# Nanobody mutations against a Delftia DUF2185 domain-containing protein

The target, a DUF2185 domain-containing protein from Delftia: MNNHSNLKSLQKEKCILAGSPESYPDESLQIGIALQTRGKQPITGMRANPENGTAGWYIWAGDYSEDPDFFQPIHISHVPDVWPALMPYLALAPGYRFIIDDEGYEDIWHEPVITKK

The starting nanobody (both chains are numbered sequentially, with no antibody scheme): QVQLQESGGGLVQAGGSLRLSCAVSGIIFSLYAMYWYRQAPGKQRELVAIIRNTGGTYYADSAKGRFTISRDNTKNTVYLQMDNLKPEDTAVYYCNALRDLSSYWGQGTQVTVSS

This is the structural model for those sequences.
């Protein structure tokens, strides 16, 4: 019972600290994760607008790559098992980004969403 | 045509200093985060430092306290000041520009630190 309450409290805290609206994604939605990069530092995430069954997140560690297969679609319900460090950040609203590492570095910021495509 | 051109590399004795520059053209530089990476022969490329378009910085453990990343948006240039250099800092240093999922790389500049 308290595990979900603790997670949402952590997610809310990140949103408050960053000045972000709270945007809790349905756990059945997918996010793009570069699973092969786990273990590298830092972890970088960015949230585009949710579309077509996604929560809009793209998250990797270390080097970013434009390889078309760089990101794998992962259901949010599986994220606690495969990369739990991401969970506190997933409620940051679209347009928010973060860089974090395993020594306490944390930078969260917003950039305006540019809708020209 | 996007171009990232590193300069400022060279041979330096241990304990010395170098300042790398990366001049950028073909993008709106002020919108991009800028990265420095390095790669020693036979090793994987590793991150050295990040400076965000808003000025926030990140340093890998190997660079903390010795290296300083900075940028000048009026000159479309990112810098890496490297002090107290050690032989293990010997590598090709690359600059990289990233905005969302769009990325551009320079060709690199050699830094060699002799004992």
């Amino acid at each position: 019972m308290n595990n979900h309450s603790n997670l949402k409290s952590l997610q809310k805290e990140k949103c408050i600290l960053a000045g972000s609206p709270e945007s809790y994604p349905d756990e059945s939605l997918q996010i793009g994760i570069a699973l092969q990069t786990r273990g590298k530092q830092p972890i970088t995430g960015m949230r585009a607008n949710p579309e077509n069954g996604t929560a809009g997140w793209y998250i990797w560690a270390g080097d970013y790559s434009e390889d078309p297969d760089f990101f794998q679609p992962i259901h949010i319900s599986h994220v606690p098992d495969v990369w739990p460090a991401l969970m506190p950040y997933l409620a940051l609203a679209p347009g928010y980004r973060f860089i974090i590492d395993d020594e306490g570095y944390e930078d969260i910021w917003h950039e305006p969403v540019i809708t020209k495509k | 045509q996007v171009q990232l051109q590193e300069s400022g590399g060279g041979l330096v004795q241990a304990g010395g200093s170098l300042r790398l520059s990366c001049a950028v053209s073909g993008i709106i530089f002020s919108l991009y985060a800028m990265y420095w990476y390095r790669q020693a022969p036979g090793k994987q490329r590793e991150l050295v430092a990040i400076i965000r378009n808003t000025g926030g910085t990140y340093y890998a453990d190997s660079a903390k306290g010795r290296f300083t990343i900075s940028r000048d948006n009026t000159k479309n240039t990112v810098y890496l000041q490297m002090d107290n250099l050690k032989p293990e800092d010997t590598a090709v240093y690359y600059c990289n520009a990233l905005r969302d999922l769009s990325s551009y790389w320079g060709q690199g500049t050699q830094v060699t630190v002799s004992s």

All structures and binding changes here are computed predictions, not experimental observations.

## S103->L

This CDR3 mutant is predicted to bind much worse than the starting design. The binder's S103 rests against target Y64 and E66 and makes a backbone hydrogen bond to E66. With leucine there is no reliable binding pose to inspect, but a larger, branched side chain may crowd this spot.

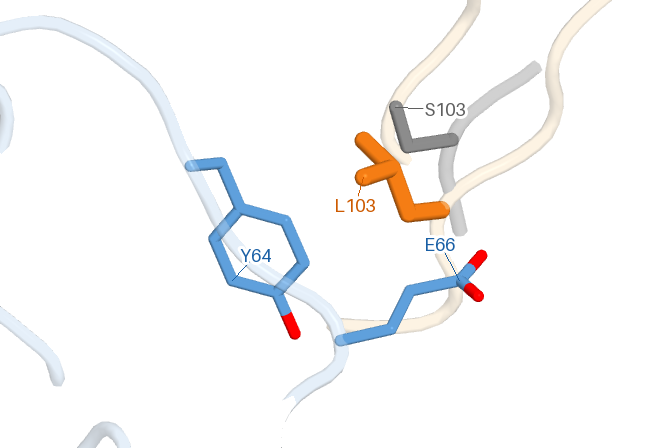
S103->L beside target Y64 and E66, with the old side chain gray, the new one orange and target residues blue. Only one of the repeated predictions is pictured each time, with dashes for its possible hydrogen bonds; only those that persist from model to model count as bonds in the text.

## Y32->A

The modelled interface deteriorates with alanine at this CDR1 position. The binder's Y32 has no consistent target contact, and alanine only grazes target E111.

Elsewhere, binder A33, N53 and L98 gain backbone-involving hydrogen bonds, but N53 loses its bond to target E111. The salt bridges from binder R45 to target D63 and binder D100 to target R97 also go. The large side chain may help position the loops.

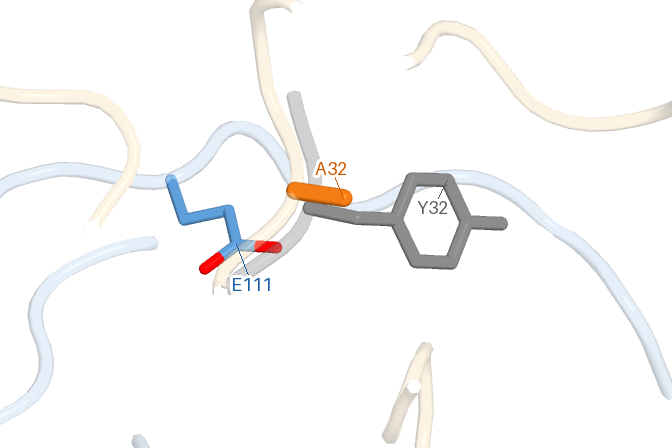
Y32->A near target E111, with the old binder overlaid on the new pose.

## R99->N

Asparagine at this CDR3 position scores far below the parent. The binder's R99 only brushes target I114, and the mutant cannot be placed with confidence. So faint a contact does not explain the drop.

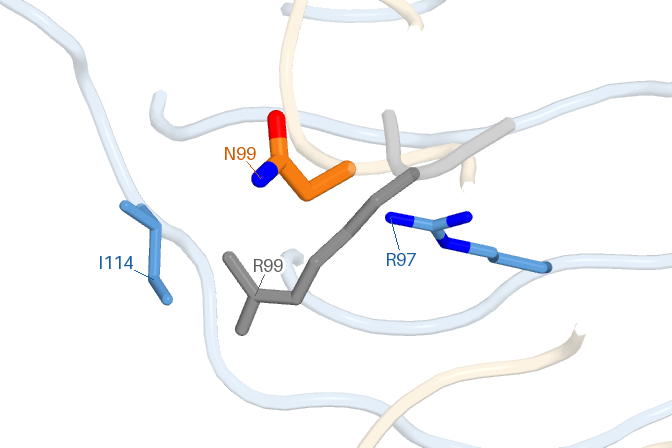
R99->N with target R97 and I114.

## G56->K

Here the mutant comes out far ahead in the prediction and becomes the parent. Glycine in CDR2 hardly reaches target D107, whereas lysine lies against it and forms a salt bridge. Binder L101 also gains contact with target W60. The likely benefit is a polar side chain that reaches an acidic residue where glycine offers nothing.

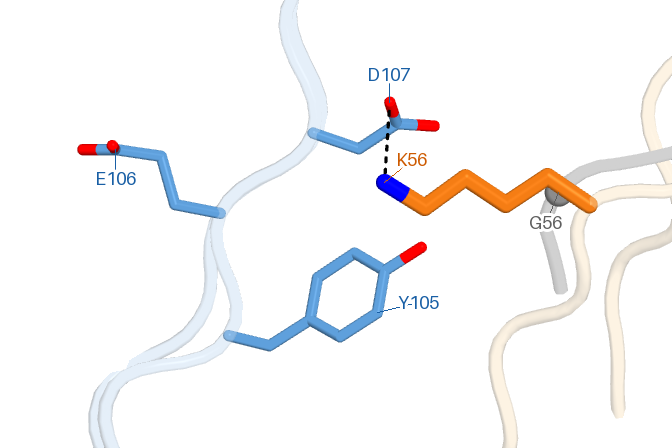
G56->K alongside target Y105, E106 and D107.

## R52->D

Reversing this CDR2 charge is predicted to make binding much worse. In the parent, R52 forms a salt bridge with target D107 and leans on target W109. The mutant has no dependable pose, plausibly because aspartate puts a negative charge next to D107.

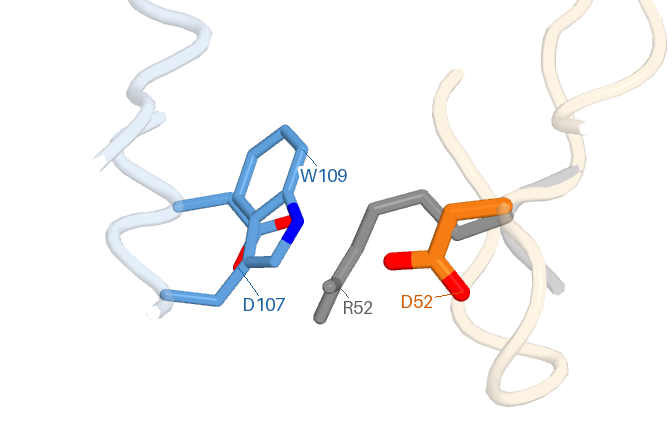
R52->D near target D107 and W109, with the mutant overlaid on the parent's pose.

## S103->R

With arginine here, the modelled interface deteriorates sharply. The parent's serine touches target Y64 and hydrogen-bonds to E66 through the backbone, while the mutant finds no convincing pose. Arginine might seem a natural partner for that glutamate, but as with leucine, size may be the obstacle.

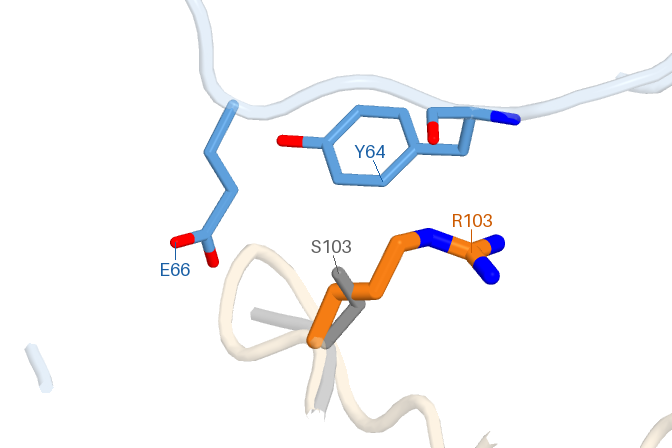
S103->R near target Y64 and E66, with the mutant overlaid on the parent's pose.

## D100->I

This CDR3 mutant falls far behind the parent in the prediction. The binder's D100 forms a salt bridge with target R97, which isoleucine cannot do, and the mutant's placement is uncertain. A hydrophobic side chain probably suits this charged neighbor poorly.

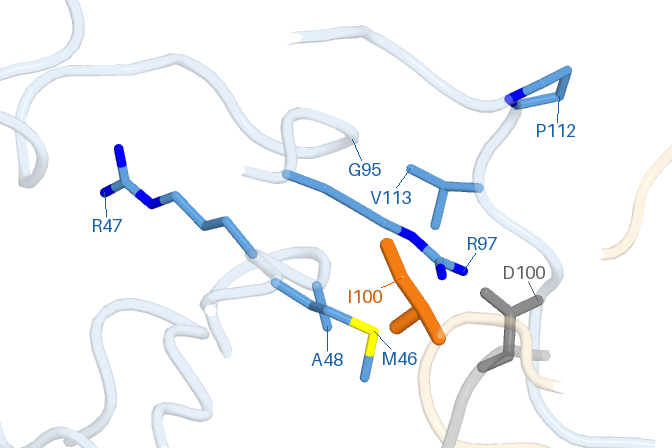
D100->I among target residues including M46, R97, P112 and V113.

## R99->G

The glycine mutant is predicted to bind far worse. In the current parent, R99 sits against target I114, and without its side chain no trustworthy pose emerges. Since asparagine fares similarly, arginine's length or charge may matter, perhaps for the shape of CDR3 as well as for contact.

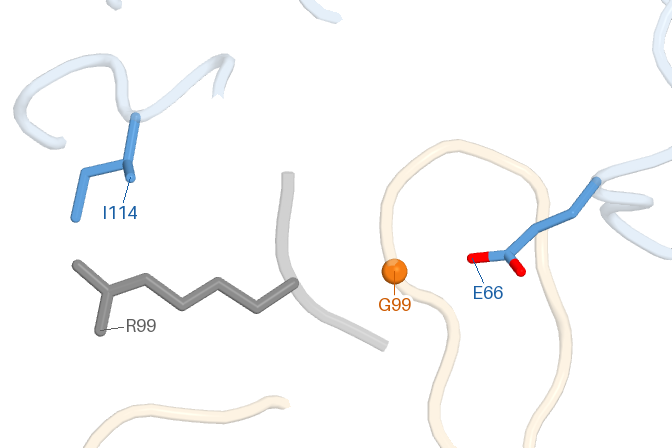
R99->G with target E66 and I114, the mutant overlaid on the parent's pose.

## D100->K

Lysine also scores far below the parent's aspartate. It removes the acidic partner of target R97 and substitutes a like charge, leaving no reliable pose. Together with the isoleucine result, this suggests that a short acidic side chain suits the position.

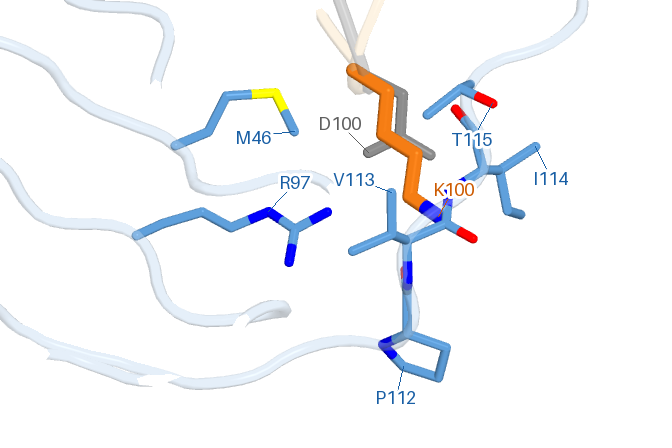
D100->K near target M46, R97 and P112 through T115, with the mutant overlaid on the parent's pose.

## R52->N

The modelled interface improves, and this mutation joins G56->K in the parent. Asparagine trades the salt bridge to target D107 for a hydrogen bond and keeps the contact with target W109. In CDR1, L31 now meets target P112, and Y32 meets E111 and P112.

The salt bridges from binder R45 to target D63 and binder K56 to target D107 disappear, as does the bond from binder N53 to target E111. A shorter residue may let CDR1 settle closer, and unlike the similarly sized aspartate, asparagine brings no charge to repel D107.

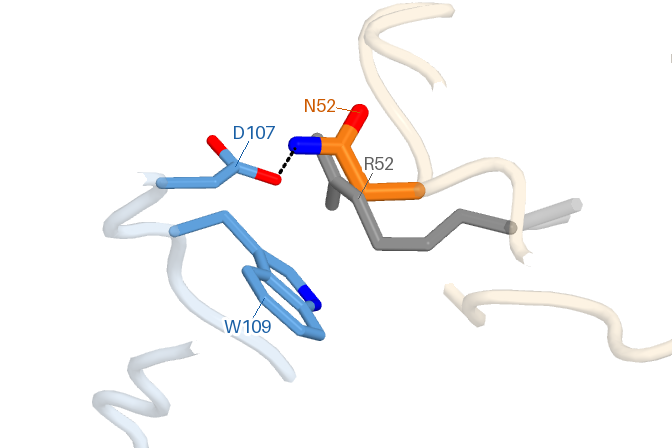
R52->N beside target D107 and W109.

## N53->S

Serine at this CDR2 position is predicted to bind worse. The parent's N53 hydrogen-bonds to the backbone of target H110, while serine only skims W109 and H110. It is probably too short to keep that bond.

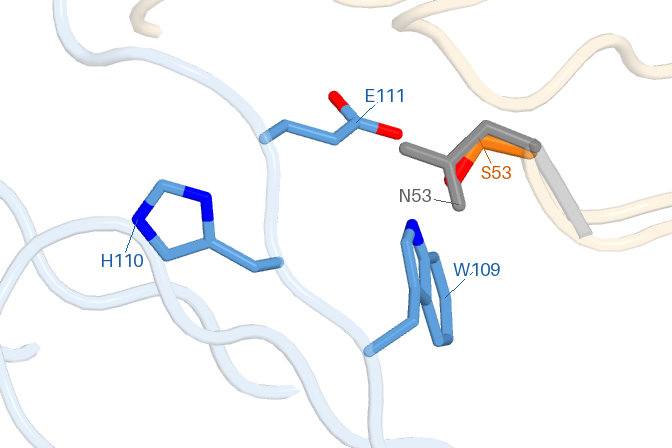
N53->S with target W109, H110 and E111.

## L31->D

This CDR1 mutant scores above the parent and is carried forward. Leucine and aspartate both sit against target P112, and the only other change is a lost hydrogen bond from binder D100 to the backbone of target I114. The contacts do not account for the gain.

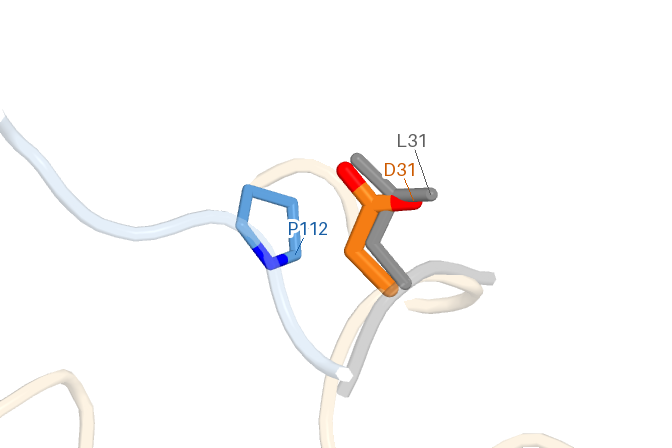
L31->D next to target P112.

## Y32->R

Predicted binding is about unchanged, so the parent keeps tyrosine, which lies against target E111 and P112. Arginine still contacts E111, adds a salt bridge to it and hydrogen-bonds to the P112 backbone. Binder D100 also regains its bond to target I114. However, the new positive charge is close to target R97, which may cancel these gains.

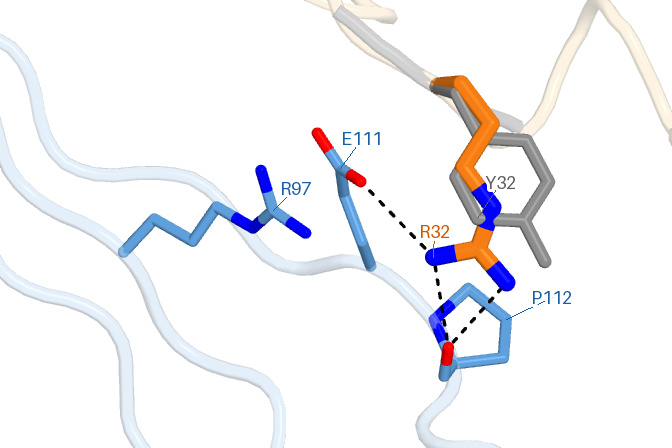
Y32->R among target R97, E111 and P112.

## Y32->F

Phenylalanine scores level with the parent and is not adopted. It covers target E111 and P112 just as tyrosine does, so the hydroxyl appears dispensable. With arginine tolerated and alanine worse in an earlier parent, side-chain bulk looks like the common requirement.

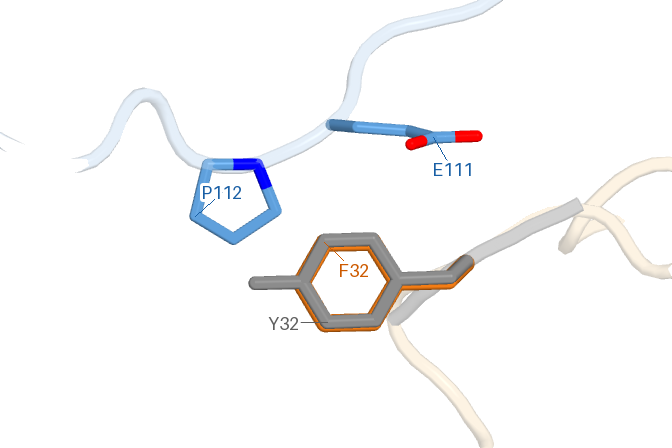
Y32->F against target E111 and P112.

## S103->P

The modelled interface is neither better nor worse with proline, and serine stays. Proline gives up the backbone hydrogen bond to target E66 but nestles against Y64 and E66. Meanwhile, binder D100 gains a bond to the target I114 backbone, and binder L98 loses contact with target M46. Compared with leucine and arginine in earlier parents, this suggests that compactness matters more than the hydrogen bond.

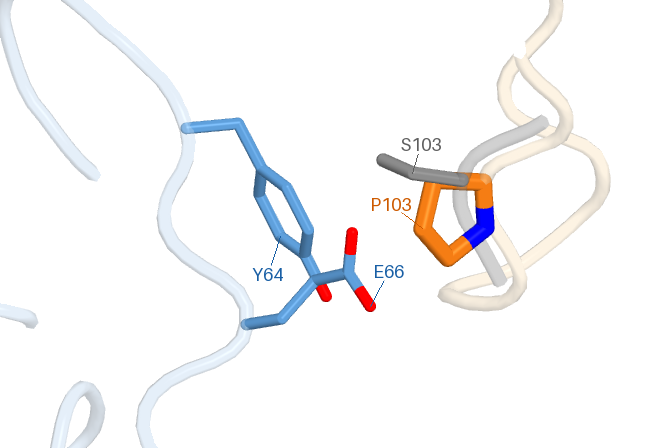
S103->P beside target Y64 and E66.

## K56->N

This mutant roughly ties with the parent in the prediction, and lysine is retained. By now K56 lies along target Y105 and D107 and hydrogen-bonds to the E106 backbone. Asparagine instead touches D107 and hydrogen-bonds to it. In this parent, a polar side chain that reaches the target seems sufficient, even without a positive charge.

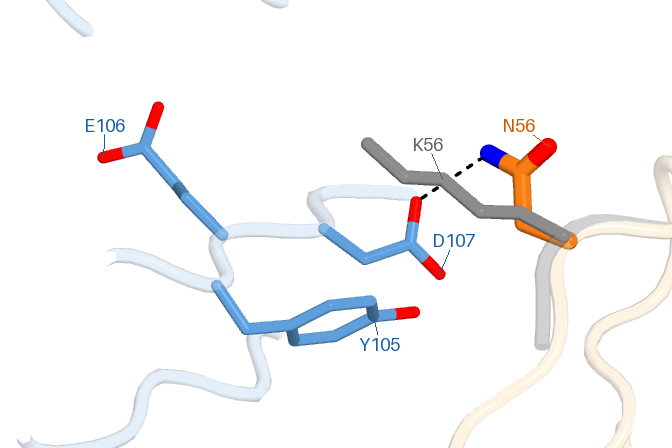
K56->N with target Y105, E106 and D107.

## The resulting design and the target's preferences

The best design combines G56->K, R52->N and L31->D. It is predicted to bind far better than the starting nanobody, with a confidently modelled interface.

Its sequence: QVQLQESGGGLVQAGGSLRLSCAVSGIIFSDYAMYWYRQAPGKQRELVAIINNTGKTYYADSAKGRFTISRDNTKNTVYLQMDNLKPEDTAVYYCNALRDLSSYWGQGTQVTVSS

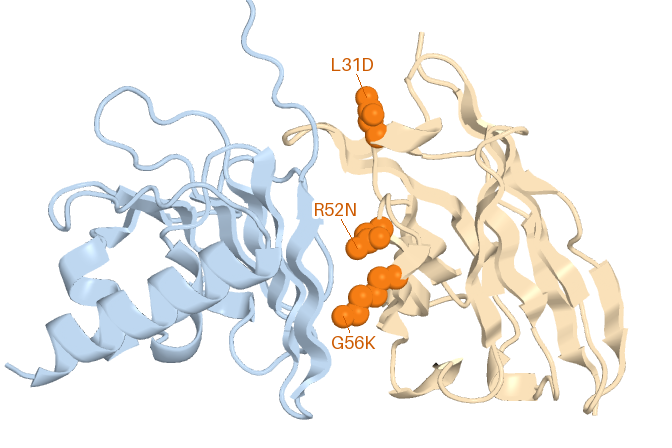
The whole final complex, with the target pale blue, the binder pale orange and side chains that differ from the start shown as orange spheres.

Along the target strand from Y105 to H110, the predictions favor polar CDR2 side chains with enough reach. Binder N52 engages D107 and W109, N53 bonds to the H110 backbone, and position 56 takes lysine or asparagine. In CDR1, they favor a large residue at 32 against target E111 and P112, and aspartate over leucine at 31.

CDR3 supplies a hydrophobic patch, with L98 and L101 against target M46 and Y64, though neither leucine is tested by mutation. Also untested are binder Y58 on target P42, D101 and Y105, and the framework salt bridge from binder K64 to target E103. The predictions favor keeping binder R99 and D100, both against target I114 in the final model, where D100 no longer pairs with target R97. Position 103 does best with compact serine or proline.

The changes to avoid, according to the predictions, are a negative charge at binder position 52, smaller side chains at 32, 53 or 99, a hydrophobic or positive residue at 100, and bulk at 103.